On a strand of our target, a SpoVG family protein from Oscillibacter, sits a leucine, a greasy side chain in a site otherwise rich in lysines, serines and aromatic rings. We follow a 91-residue minibinder that lies across this site, and each mutant is built on, and compared with, the best design so far, the current lead. Every structure and outcome here is a computed prediction, with no measured affinity behind it.

The target: MNVMHEQINHLKFGTGTITAQDSSTVTVKFSKEYGSKKFLYPSAFKSYLALCDPSINERMSNELQLIQTLAETERIKRLAEEEKQHTLLEQKAASKKKAPVKKRLLKKSSTEKEETAAK

The starting binder: SEEEKAIAEFKKKYSKKKIKKLAKAAKKDAIKELKKKGKAKAGKKKLDEDMYDQLFEELAETFYEYKKDGKKYSYPTMYKKAKEIVIKILS

Backbone model:
Amino acid sequence: MNVMHEQINHLKFGTGTITAQDSSTVTVKFSKEYGSKKFLYPSAFKSYLALCDPSINERMSNELQLIQTLAETERIKRLAEEEKQHTLLEQKAASKKKAPVKKRLLKKSSTEKEETAAK
Amino acid sequence: SEEEKAIAEFKKKYSKKKIKKLAKAAKKDAIKELKKKGKAKAGKKKLDEDMYDQLFEELAETFYEYKKDGKKYSYPTMYKKAKEIVIKILS
């Protein structure tokens, strides 16, 4: 989202204007007392900076919410993949226990279920 | 919220002073790395107190993400994250 030249409010530094933006930071020029300061983008808009224009601030809030939703979706996807791997491990372990039980069943069961039980 | 609880836990465990010390160490490493890549101007840029506060909050949020996944949030992990953030700032 492009916020170049927008005015922002900061609780400590007051009103400033965005003079530079890249993918990770924005630079804001405040009063002569504070000068220009760099902020992490878009993270700073969570709590440090508010856009003065209400409609642009709403767009920023929506952008932050979308970023959080995408990150949560990716986290859920990763956790589901880890659970799938855990389930495969349990299934493999159950198969090993079942294999020894099958050996005992084959030893005992000569008539049960199948004609091959005569082994 | 669960995020607010995790951030509060992080802030009880780590003071802003302690994290600032970690970030200053990470800054020295970041500057060395950027200079090796031919970005000599990185050493002329400074992190002010407000940037250290932002870094503190970023590390607190990362703690929350690790806690959600049941992962350890070790000192080497925090240091690596701090260095990555400082590289972005100084680039």

That leucine is the target's L40, and the binder's fourth and fifth helices both rest against it. The fourth also runs past the target's F13, K37, F39, S43, K46 and Y48, and ends near its E72, R75 and R78. Edits always refer to the binder.

## Mutant 1

We begin with D50F+D53I+I85W+K88N, which the model finds far less likely to bind than the start. It cannot place this binder with confidence, so we have only the old contacts to go on. In the fourth helix, D50 lies against the target's F13 and forms a salt bridge with its K37, while D53 just grazes its Y48. In the fifth, I85 touches the target's L40 and K88 its S24. Phenylalanine cannot make that salt bridge, and tryptophan may crowd L40, but we cannot single out a culprit. We stay with the start.

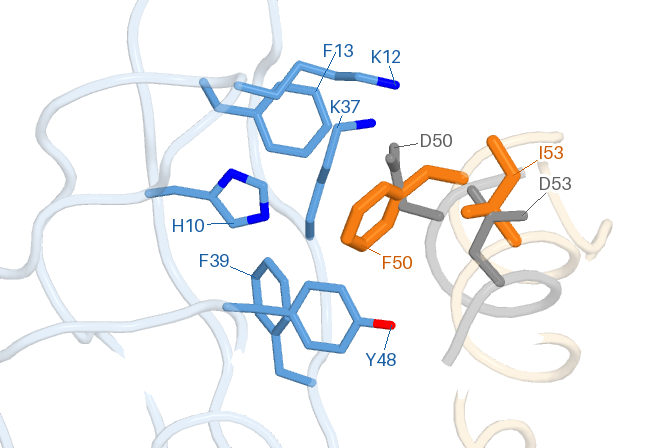
D50F and D53I, with old side chains in gray, new ones in orange, and target residues including F13, K37 and Y48 in blue. The close-ups each come from a single predicted structure, whose polar contacts are dashed; a bond that most other predictions lack is treated as absent in the text.

## Mutant 2

I85V is more likely to bind, by the model. Valine is one carbon smaller than isoleucine and still meets the target's L40. Around it, the binder's K88 now reaches L40 too, M51 lets go of the target's K38 and L40, and a backbone hydrogen bond to K38 passes from the binder's I89 to its S91. Perhaps the smaller side chain lets the fifth helix settle more comfortably. This becomes the current lead.

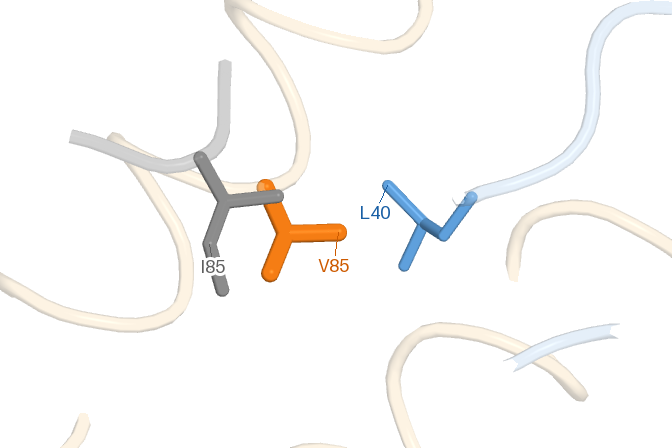
I85V beside the target's L40.

## Mutant 3

With E61D, the predicted chance of binding stays about the same. E61, in the fourth helix, makes a salt bridge with the target's K46, and the shorter aspartate makes it too. A flexible lysine can presumably reach either acid. We keep E61.

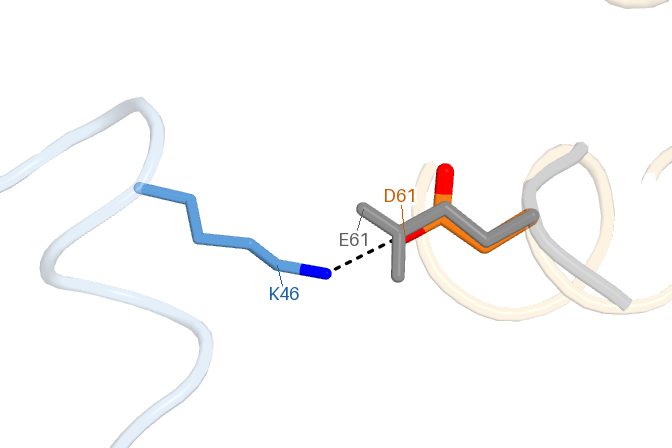
E61D with the target's K46.

## Mutant 4

D48N+E49D+D50E+I89V leaves the binder far less likely to bind, in the model's view, and no reliable placement emerges. In the current lead, the loop residue D48 and nearby D50 both pair with the target's K37, D50 also touches its F13, E49 has no lasting partner, and I89 leans on its L40. Each edit looks mild, yet together they remove a charge, alter the reach of the neighboring acids and shrink a hydrophobic contact. Any of these could matter, and none is carried forward.

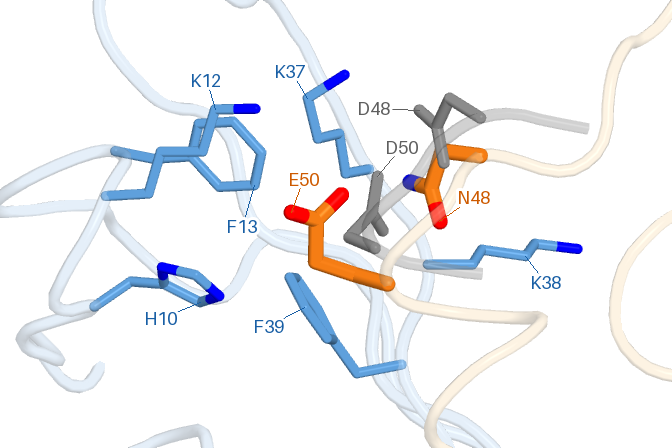
D50E and D48N near the target's F13, K37 and F39.

## Mutant 5

The model rates Q54E far less likely to bind. Q54, in the fourth helix, hydrogen-bonds to the backbone of the target's K38 and L40 while lying against its F39 and Y48. Glutamate holds none of these contacts steadily, and the binder adopts a different orientation.

The two side chains have nearly the same shape, so look at the chemistry. An amide can donate a hydrogen bond to a backbone carbonyl, whereas a carboxylate cannot, and a charge is costly to bury beside aromatic rings. That probably explains the loss. Q54 stays.

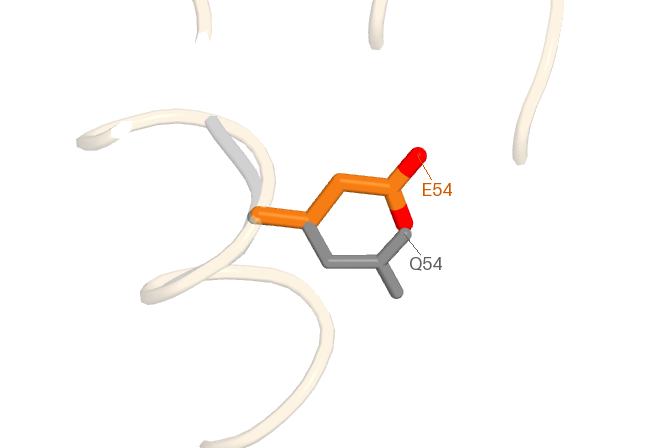
Q54E, with the old binder laid onto the new pose and no target residue near enough to draw.

## Mutant 6

E61L is about as likely to bind as the current lead, by the model. The salt bridge to the target's K46 disappears, and leucine only brushes that lysine. Apparently this charge pair contributes little on balance, as is common when water competes for both partners. The current lead is unchanged.

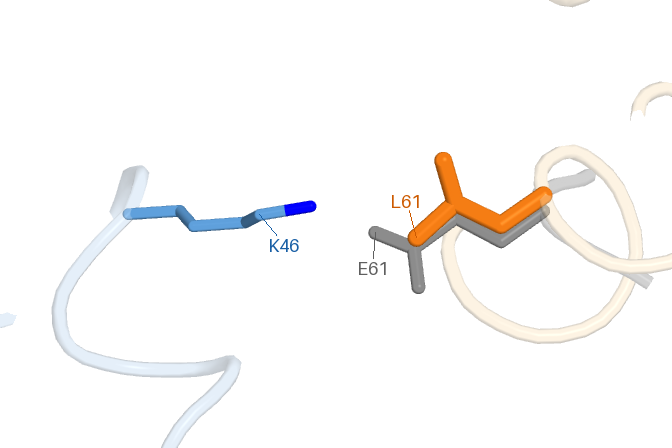
E61L with the target's K46.

## Mutant 7

For E49M, the prediction is a binder less likely to bind. Neither side chain at this fourth-helix position keeps a partner on the target, so direct contacts don't explain it. Elsewhere, the binder's D48 loses the target's K37, K88 loses L40, and S91 loses its bond to K38. In exchange, the binder's M51, D69 and K71 pick up the target's K38, L79 and E82, respectively. The effect may be indirect, perhaps through removing negative charge near a lysine-rich surface. We retain E49.

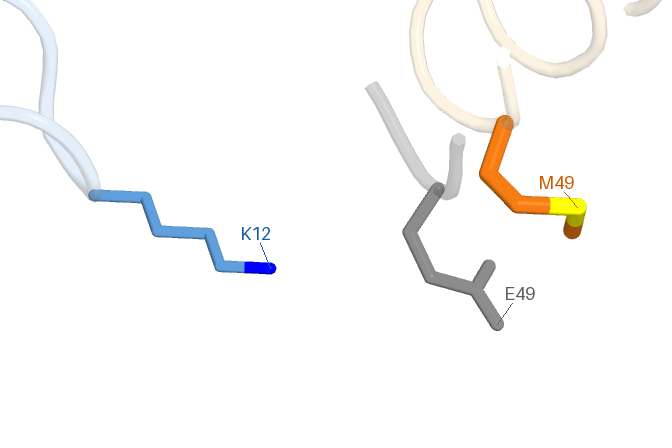
E49M near the target's K12.

## Mutant 8

I89W makes the design less likely to bind, according to the model. I89, near the end of the fifth helix, touches only the target's L40, whereas tryptophan spreads over K38, F39 and L40 and adds a backbone hydrogen bond to K38. The binder's Q54, D69 and K71 gain contacts as well. However, its D48 separates from the target's K37, D50 from F13, and E58 from L40. The large ring seems to win its contacts at the expense of the fit elsewhere, and we leave it behind.

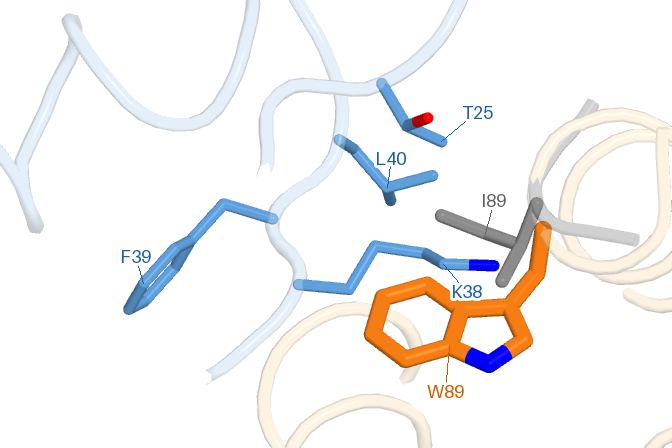
I89W with the target's K38, F39 and L40, the old binder laid onto the new pose.

## Mutant 9

S91D brings no real change in how likely the model thinks binding is. This is the binder's final residue, and both serine and aspartate hydrogen-bond to the target's K38 through the main chain. Such a bond needs no particular side chain, which may be why the swap passes unnoticed. We keep the serine.

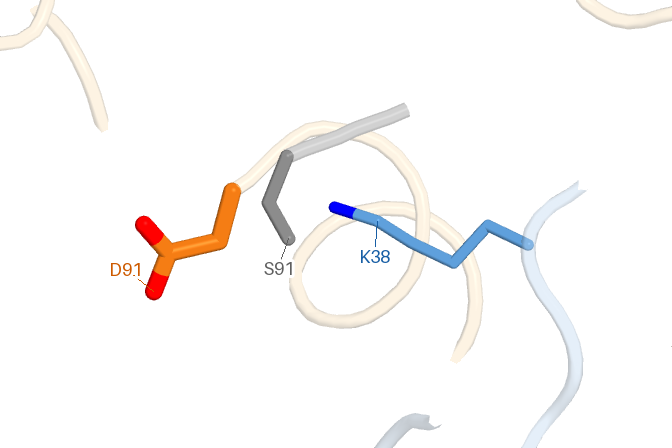
S91D beside the target's K38.

## Mutant 10

E57Y comes out level with the current lead in predicted likelihood of binding. Glutamate at this fourth-helix position already lies against the target's Y48, and tyrosine does the same. Bringing in a second aromatic ring offers no evident advantage, so E57 remains.

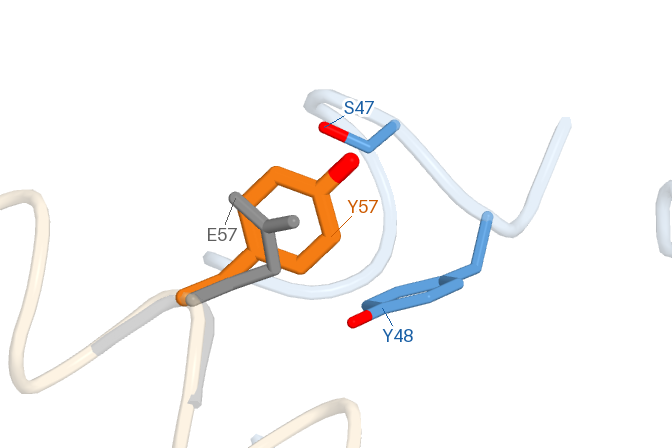
E57Y near the target's S47 and Y48, the old binder laid onto the new pose.

## Mutant 11

By the model, E61P is less likely to bind. Proline has no stable contact with the target, so the bridge to K46 is gone. The binder's D50 also loses its bridge to the target's K37, while D69 gains a contact with L79. Since leucine gave up the K46 bridge without penalty, the likelier cause is the backbone: proline lacks the amide hydrogen a helix needs and may distort the fourth helix. We discard the edit.

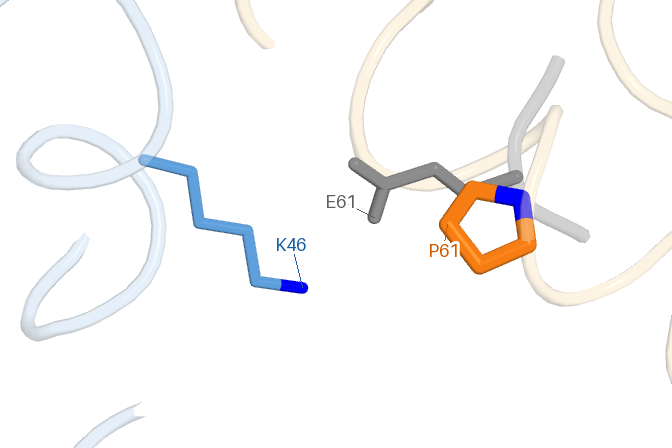
E61P with the target's K46.

## Mutant 12

E58L yields a design the model considers far less likely to bind. E58, in the fourth helix, does two jobs: it rests against the target's L40 and hydrogen-bonds to its S43. Leucine cannot make that bond and hardly reaches L40. The binder shifts, its Q54 loses the bond to the target's K38 backbone, and its K88 comes off L40. Although a leucine sounds like a natural partner for another leucine, this spot appears to need a polar tip for S43. E58 stays.

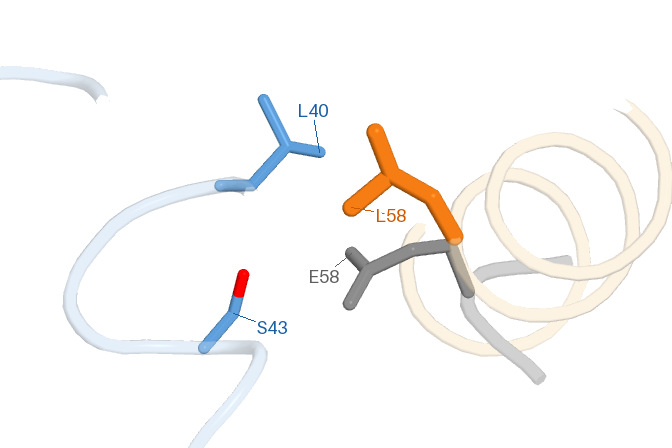
E58L with the target's L40 and S43.

## Mutant 13

With I89L, the binder is more likely to bind, the model says. Both residues sit against the target's L40, and the contacts show no difference that would account for the gain. Leucine has the same volume, branches farther from the backbone and generally suits helices better, so it may improve the fit without the bulk of tryptophan. The current lead now carries I85V+I89L.

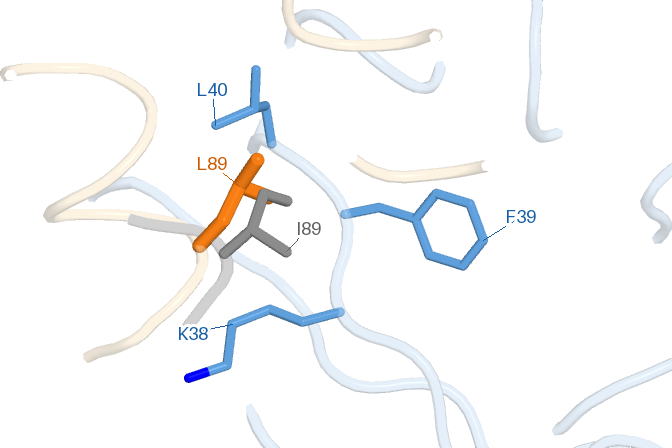
I89L beside the target's K38, F39 and L40.

## Mutant 14

E58H+E61L+K88L+L89Q is predicted to be far less likely to bind. H58 still touches the target's L40 but drops the hydrogen bond to S43, and L61 trades the salt bridge with K46 for a glancing contact. L88 keeps the target's S24 and gains a backbone bond to K38, but leaves L40. Q89 also leaves L40, bonding to the K38 backbone instead.

E61L alone was harmless in an earlier lead, so suspicion falls on the lost S43 bond and the thinner cover over L40, though we cannot separate them. The current lead stands.

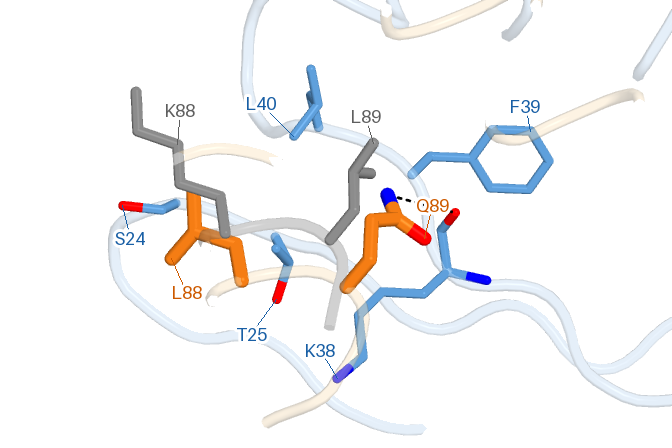
K88L and L89Q near the target's S24, K38 and L40.

## Mutant 15

The model judges D48R+K68D+K88W+L89K far less likely to bind, and offers no trustworthy arrangement of the complex. In the current lead, D48 pairs with the target's K37, and K68, late in the fourth helix, pairs with its E72 while lying against R75. Reversing those charges would turn attraction to K37 and E72 into repulsion. Meanwhile K88, which touches the target's S24 and L40, becomes bulky, and L89 becomes charged beside L40. All are plausible costs, none is isolated, and we keep none of these edits.

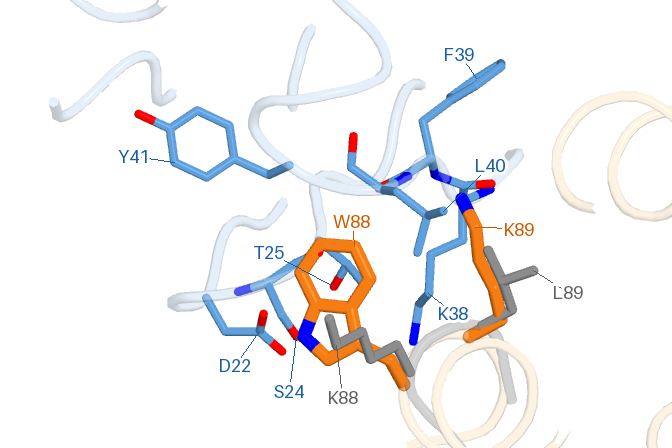
K88W and L89K near the target's S24, K38 and L40, with the mutant laid onto the earlier design's pose.

## Mutant 16

S15G+E58Q+K68R+S91N is more likely to bind, by the model. Position 15 is in a loop, with no persistent target contact before or after. Q58 preserves both the contact with the target's L40 and the hydrogen bond to its S43, suggesting that a polar tip is enough there without a charge. R68 gives up the salt bridge to the target's E72 but still lies against R75, as arginines can despite their like charges. N91 keeps the backbone bond to the target's K38, and the binder's E57 gains a hydrogen bond to its S47. That new bond may help, but no single edit can take the credit. All four are carried forward.

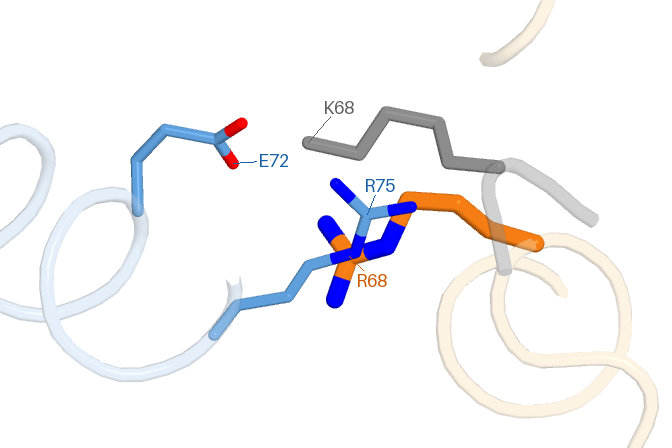
K68R with the target's E72 and R75.

## What this target wants

That mutant is our best overall, carrying S15G+E58Q+K68R+I85V+I89L+S91N relative to the start. By the model it is far more likely to bind than the starting binder, and its interface is predicted with confidence.

The final binder: SEEEKAIAEFKKKYGKKKIKKLAKAAKKDAIKELKKKGKAKAGKKKLDEDMYDQLFEQLAETFYEYKRDGKKYSYPTMYKKAKEVVIKLLN

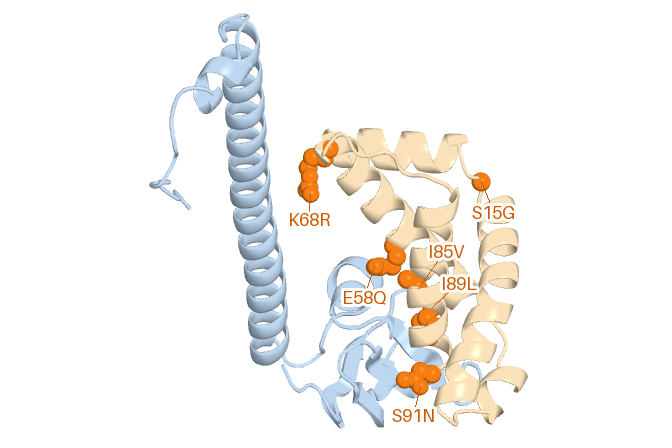
The final complex, with the target in pale blue, the binder in pale orange, and side chains that differ from the start as orange spheres.

The predictions favor modest hydrophobic side chains around the target's L40: valine at binder position 85 and leucine at 89, with K88 alongside. They favor glutamine at 54, bonding to the target's strand backbone beside F39 and Y48, and glutamate or glutamine at 58, spanning L40 and S43. The acids at 48 to 50, near the target's K37, look worth keeping, although 48 and 50 were only changed in groups. Binder positions 57, 61 and 91 appear more forgiving.

What the predictions discourage is an acid at 54, leucine at 58, tryptophan at 89 and proline within the fourth helix. For this target, they favor a close fit around L40 and well-placed hydrogen bonds over added bulk.